# Designing a minibinder for a Chryseobacterium lipocalin-like protein

An arginine projects from a strand of the target, a lipocalin-like domain-containing protein from Chryseobacterium, and hydrogen-bonds to the backbone near the end of a 91-residue minibinder. All structures and outcomes here are computed predictions, untested by experiment.

Target sequence: MKKIFLSLALVSMAACGSDSETLDIIDPNEASIIGKWYIEKAEVYRSGSQQTQTSFSSECEKKRTHEFKTTNMTSITFAPEGNNCVQTDVVTRNYTFDKANMKFWYEEEQDYPYFITQLTQSNMVMEDRTQDVDGDGTKDIIRRFFNKTH

Starting binder: SREFRRMLQSPAFRRWLRRLARMFERYLRRKKNPGSVEVVRGRRLLRRFRRLIRRNDENVGEDPDTEDNVELADQLEDVVQQIQYILIMSV

The predicted pose of the binder on its target:
């Protein structure tokens, strides 16, 4: 194939750069939280019983997207309604990502951070390390496995 | 299920149900928009869960296999599964 086709693709990108599109260009080989993600599965570890429970997203719930931009994240939620998968909410929240410590928290919720334990070009693992709220000494750790949608 | 009905006889399991309710309530309070569809539906689910827990506590000592107690246990199991799923899959 001649390189002329690659040149046409570059011209198209330049032509599209004048309108409402986000101008953040991310090296596709560099791992980043920026982008659209969905949860494929989650694991819950209960330290009191040393048991792990795994839950997988249904096809309808895989339509839930979590789009991280530089300072905010938008979640679009879906749920079944009869035979249909319907959009139920759109929520945008500001967040801070402390990459040095791999911690992320929503605005005004710094006391409830999420920990990113794996981040690649296409996968992310995020943990919610909720403390035991009734004082019985057990902790639950929720691990969410994200795939990037492109 | 028969296993869920058996577990409901355990005081430890009933304490866990109450702990799950508190955990879900905390989750809903952390949401910044209390009027969103998700929070409104979540609060309704939490109220139903607490009513079912109370009914189960009132029926402690009864035969767990009566028609009414089988239905109560099935409703509790369904709500537990919904709450666990919400907590597990939310970010």

That arginine is target R144, and its partners are binder L87, I88 and S90. Each mutant is made from, and compared with, the best design so far, called the baseline.

## Mutant 1

Q: Binder K31, in a loop, lies near the like-charged target R93, and binder M89, in helix 4, rests against target F56. Is my colleague right that K31Q+M89E weakens predicted binding?

A: Yes, binding is predicted to weaken, and the baseline stays. No reliable pose emerges. A charge beside target F56 may be unfavorable, but neither replacement is tested alone.

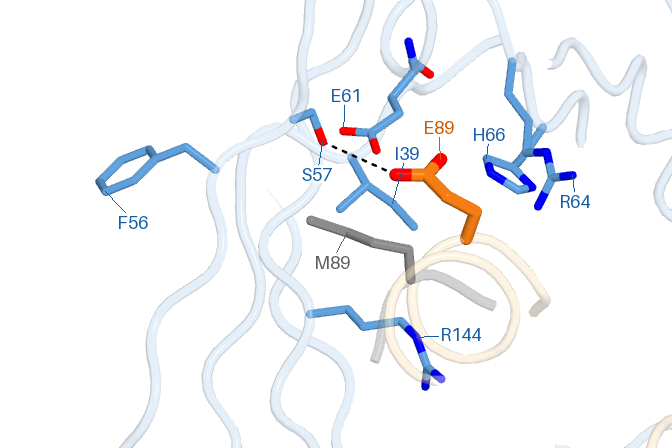
M89E, with the old side chain gray, the new one orange, and target residues including F56, E61 and R64 blue. Throughout, dashed lines are the polar contacts of just the one model drawn; the description keeps to bonds found in a majority of the models.

## Mutant 2

Q: In helix 3, binder V37 grazes target T88 and D89, and binder E38 sits near that same acidic D89. Does V37T+E38D represent an improvement?

A: No, predicted binding is about the same, so neither is kept. Binder T37 meets target T88, and binder D38 hydrogen-bonds to target T77 and T88. Continued repulsion from target D89 may limit any gain.

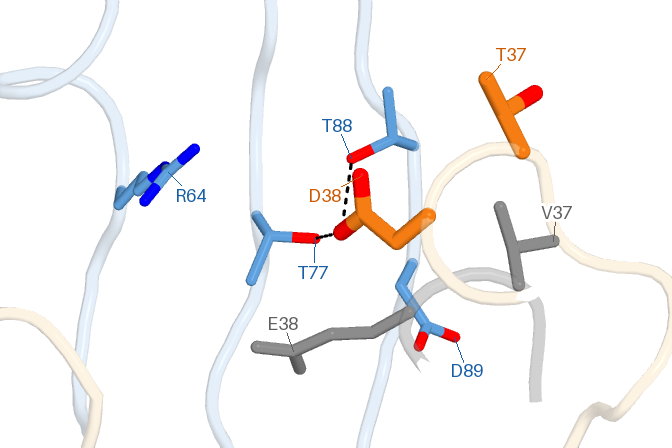
V37T+E38D beside target R64, T77, T88 and D89.

## Mutant 3

Q: Binder R30, in helix 2, leans on target Y112. What is R30I likely to do to binding?

A: It is predicted to enhance it greatly, and R30I enters the baseline. Binder I30 lies against target R93. Binder R26 gains a salt bridge to target E109, while binder S36 and V37 engage target D89 and T88. Removing a positive charge near target R93 may let this face settle.

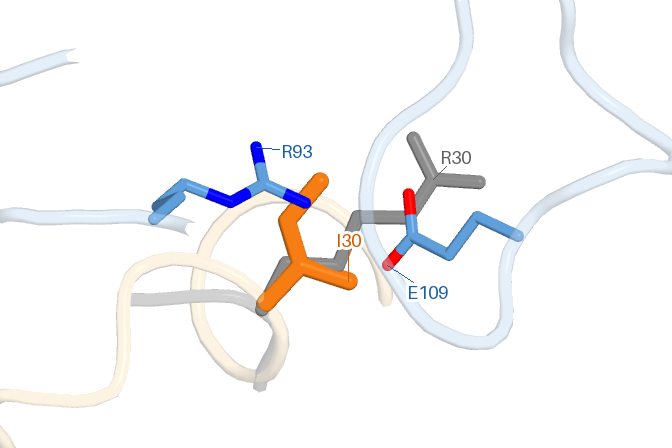
R30I near target R93 and E109, with the old binder overlaid on the new pose.

## Mutant 4

Q: Binder I30 now touches target R93. Does I30T bind more tightly than the baseline?

A: No, about as tightly in the prediction, so I30 stays. Threonine has no stable contact, and the binder shifts, trading its R26 salt bridge for one between its E38 and target R64. The earlier gain therefore probably owes more to losing arginine than to adding isoleucine.

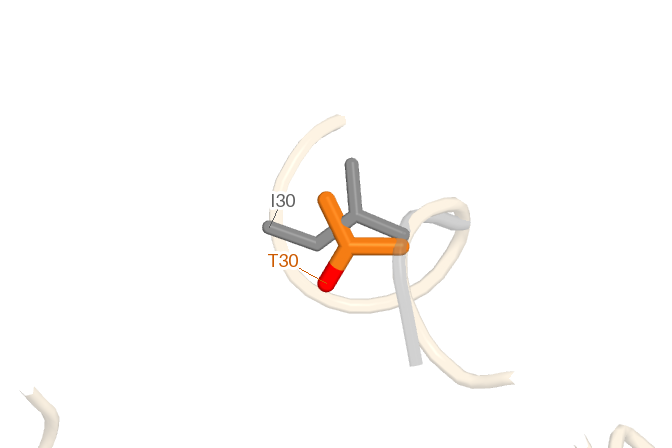
I30T, with the old binder overlaid on the new pose and no target residue near enough to draw.

## Mutant 5

Q: Binder I88, in helix 4, nestles against target V44 and V133, its backbone bonded to target R144. Is it true, as my colleague thinks, that I88G binds more poorly?

A: Yes, predicted binding is far poorer, and I88 stays. The binder cannot be placed reliably. Glycine probably empties a hydrophobic contact and loosens the helix that presents the backbone to target R144.

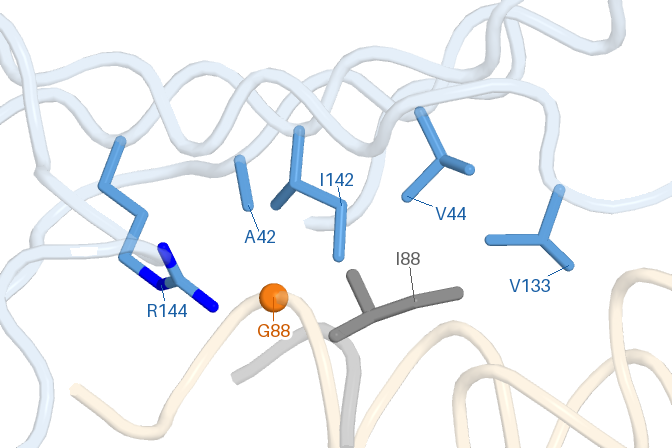
I88G among target A42, V44, V133, I142 and R144.

## Mutant 6

Q: Does I88L, which reshapes the binder side chain touching target V44 and V133, represent an improvement?

A: No, it is a predicted regression and is dropped. Leucine keeps the backbone bond to target R144 and touches target A42 and V44, but the binder moves, and its M23 leaves target Q131. Shape seems to matter here as well as hydrophobicity.

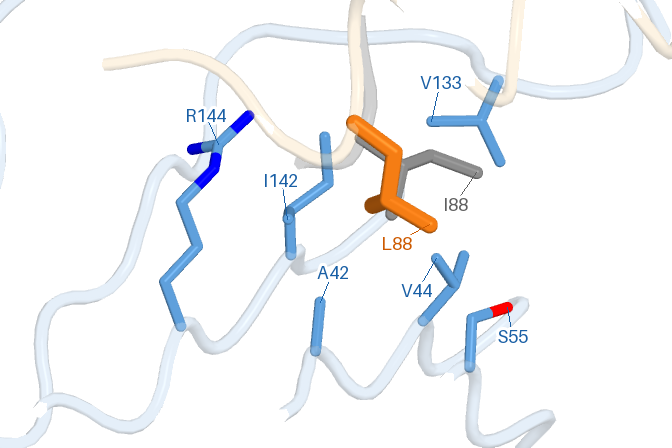
I88L among target A42, V44, V133 and R144.

## Mutant 7

Q: Binder Q84, in helix 4, hydrogen-bonds to the backbone of target V133. What is Q84H likely to do?

A: It is expected to diminish binding, so Q84 stays. Histidine bonds to target S55 instead, the pose changes, and binder W16 loses its hold on target D132 and G135. The amide may help tether this target loop.

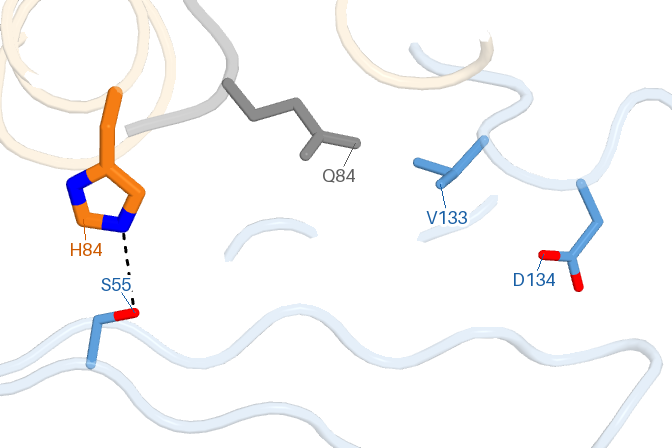
Q84H beside target S55, V133 and D134.

## Mutant 8

Q: Binder V37 sits against target T88, and their backbones share a hydrogen bond. Does V37Y bind more tightly than the baseline?

A: No, less tightly by prediction, and it is set aside. Tyrosine reaches target P80 and E81 instead, and binder S36 loses its bond to target D89. The ring may be too bulky for a spot that accepts valine or threonine.

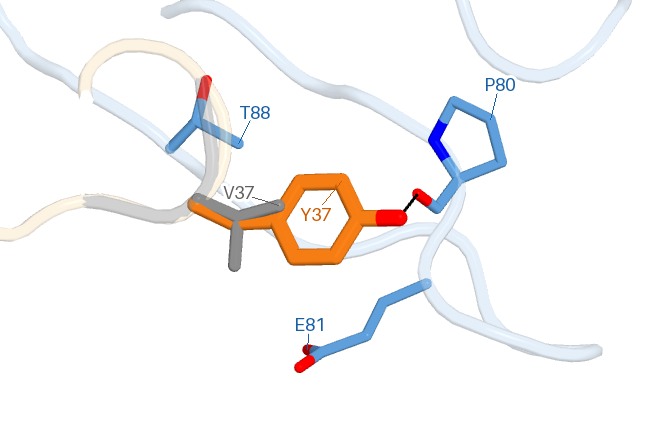
V37Y near target P80, E81 and T88, with the old binder overlaid on the new pose.

## Mutant 9

Q: Binder M23, in helix 2, contacts target Q131 and V133. My colleague thinks M23R binds more poorly; do you agree?

A: No, it is predicted to bind more strongly and joins the baseline. Arginine stays against target Q131 and adds a hydrogen bond to it. Binder M7 and F13 gain contact with target D136 and G135, although binder V37 loses its backbone bond. A long, positive hydrogen-bond donor plausibly suits this aspartate-rich loop.

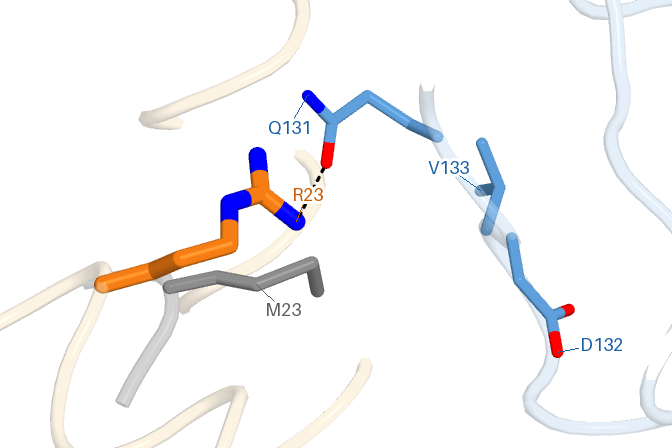
M23R beside target Q131, D132 and V133.

## Mutant 10

Q: Binder S36, in the loop before helix 3, rests on target T88. Does S36K represent an improvement?

A: No, a large regression is predicted, and S36 stays. The lysine's backbone bonds to target D89, but the binder repositions, and its M7 and F13 leave target D136 and G135. The longer side chain may not fit the previous arrangement.

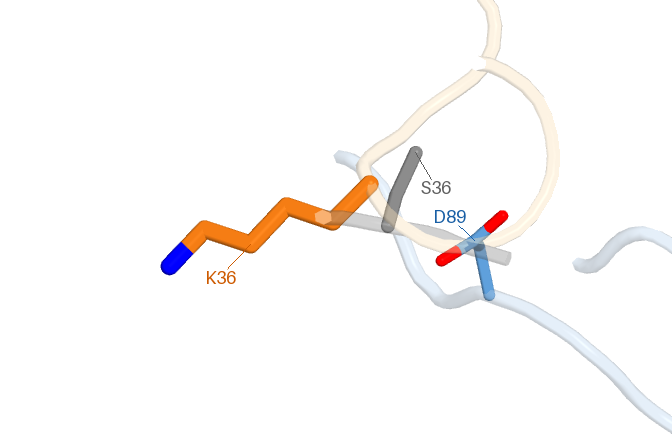
S36K near target D89, with the old binder overlaid on the new pose.

## Mutant 11

Q: Binder S90, just past helix 4, offers its backbone to target R144. What is S90P likely to do?

A: It diminishes modelled binding and is discarded. Proline loses the hydrogen bond and only brushes target I39, R64 and R144, while binder V91 leaves target H66. The rigid ring probably distorts the tail.

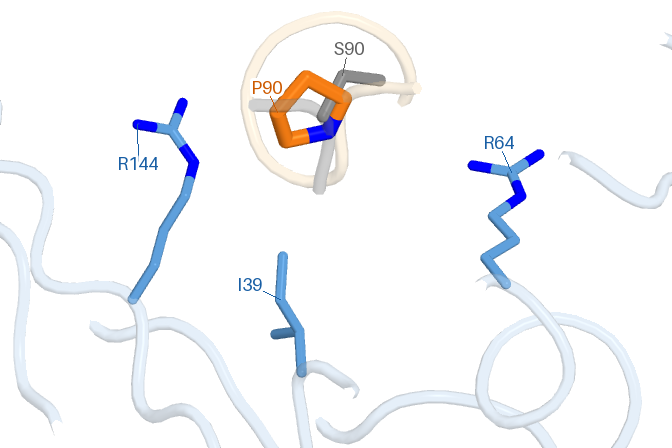
S90P beside target I39, R64 and R144.

## Mutant 12

Q: Binder M7, in helix 1, touches target D136. Binder Y85, in helix 4, contacts target S55 and hydrogen-bonds to target E61. Does M7E+Y85H bind more tightly?

A: No, computed binding is comparable, and the baseline stands. Binder E7 has no lasting contact, while binder H85 keeps the bond to target E61. This suggests that the methionine contact is dispensable and histidine can stand in for tyrosine, though opposing effects could cancel.

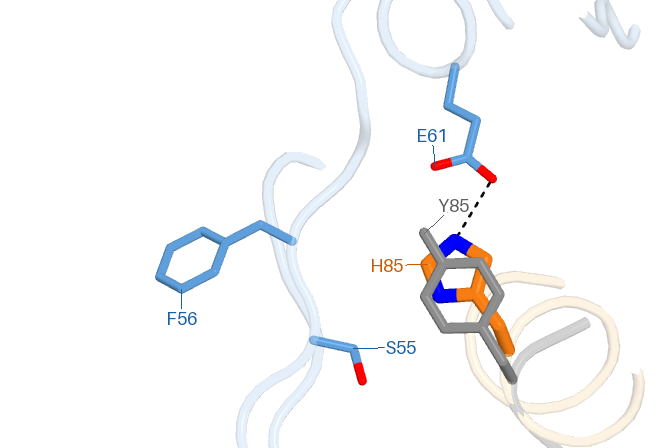
Y85H beside target S55, F56 and E61.

## Mutant 13

Q: In helix 3, binder E38 forms a salt bridge with target R64 and a hydrogen bond with target T88. Binder R41 bonds to the backbone of target P80. Is my colleague right that E38Y+R41Y binds more poorly?

A: Yes, far more poorly in the prediction, so neither is kept. Binder Y38 merely lies against target T88, and binder Y41 finds no stable partner. The lost polar bonds probably explain this, but each replacement's share is unknown.

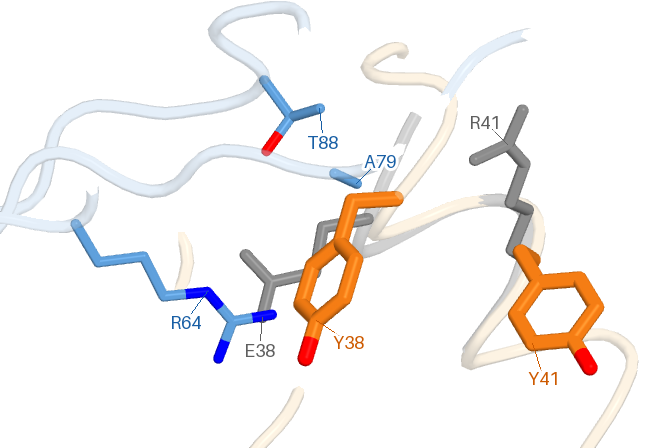
E38Y+R41Y near target R64, A79 and T88, with the old binder overlaid on the new pose.

## Mutant 14

Q: Binder Q84 both touches target V133 and bonds to its backbone. Does Q84I represent an improvement?

A: No, a regression is predicted, and the baseline holds. Isoleucine still touches target V133, but its side chain cannot hydrogen-bond. As with histidine, the missing link to the target backbone is the likely cost.

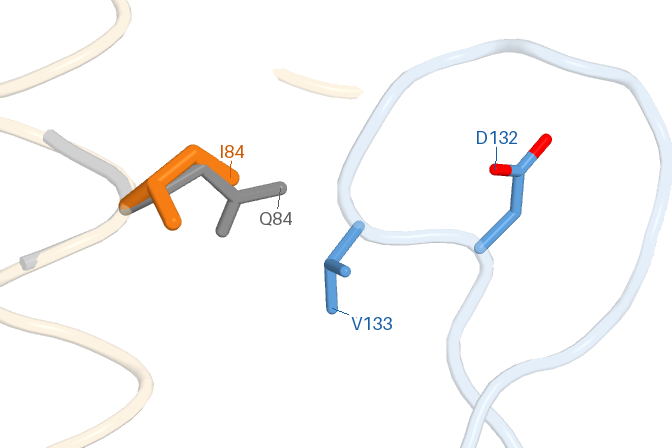
Q84I beside target D132 and V133.

## Mutant 15

Q: Binder N33, in a loop, bonds through its side chain to the backbone of target T88, and through its backbone to target D89. What is N33Y likely to do?

A: It is predicted to diminish binding, so N33 stays. Tyrosine keeps the bond to target D89 and lies against target D89 and V90, but loses the bond to target T88. Extra packing apparently does not repay that loss.

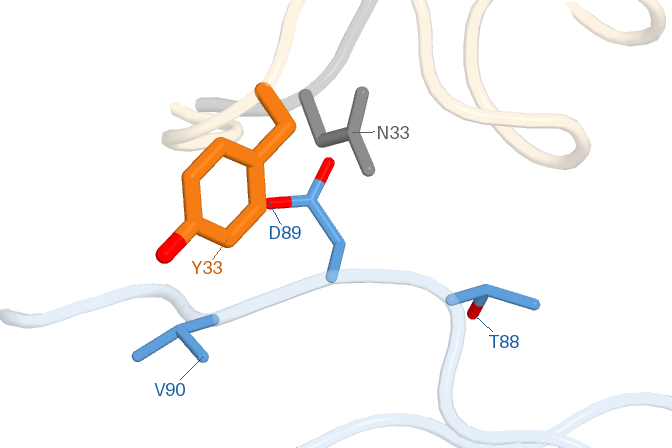
N33Y beside target T88, D89 and V90.

## Mutant 16

Q: Binder Q84 holds the backbone of target V133. The binder's terminal V91 touches target H66, Y114 and F146, its backbone bonded to target Y106. Does Q84N+V91F bind more tightly than the baseline?

A: Yes, it is predicted to bind more tightly, and both replacements are kept. Both hydrogen bonds survive, and binder F91 retains valine's contacts while adding packing against target F68, M73, F104, Y106 and M126. Filling this largely aromatic pocket is a plausible reason, though neither replacement is tested alone.

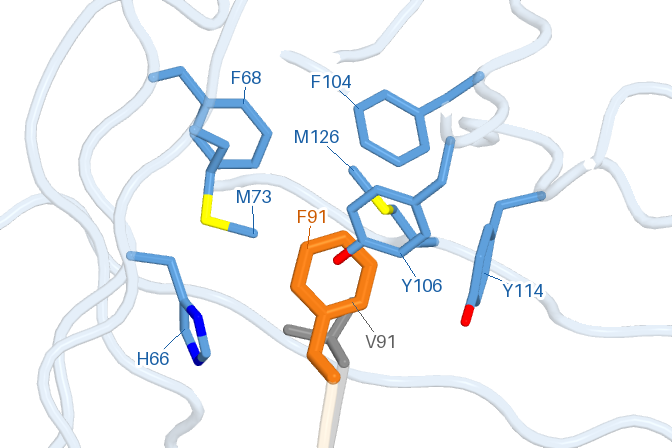
V91F among target H66, F68, M73, F104, Y106, Y114 and M126.

## What this target wants

The best design carries M23R+R30I+Q84N+V91F. It is predicted to bind far better than the start, with a confidently modelled interface.

Final binder: SREFRRMLQSPAFRRWLRRLARRFERYLRIKKNPGSVEVVRGRRLLRRFRRLIRRNDENVGEDPDTEDNVELADQLEDVVQQINYILIMSF

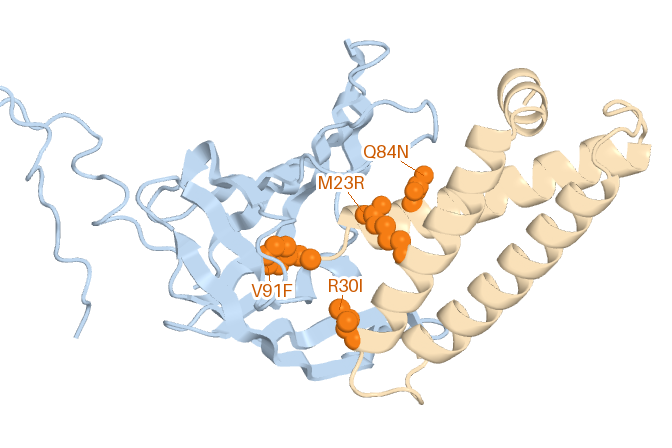
The final complex, with the target pale blue, the binder pale orange, and side chains that differ from the start as orange spheres.

The predictions favor a hydrophobic anchor at the binder's C-terminal end: isoleucine at 88 against target V44, a backbone able to bond to target R144, and probably phenylalanine at 91 in the aromatic pocket.

Along the target loop from Q131 to D136, they favor arginine at binder position 23 and an amide at 84, with binder W16 lying across the loop. Around target T88 and D89, they favor compact residues at binder positions 33, 36 and 37, and keeping the pair of an acid at 38 and arginine at 41. Binder position 30 does well with uncharged isoleucine or threonine, and 85 appears to accept either tyrosine or histidine as a partner for target E61.

In the binder, the predictions argue against arginine at 30, glycine or leucine at 88, proline at 90, lysine at 36, and bulky or nonpolar replacements that give up hydrogen bonds to the target's backbone.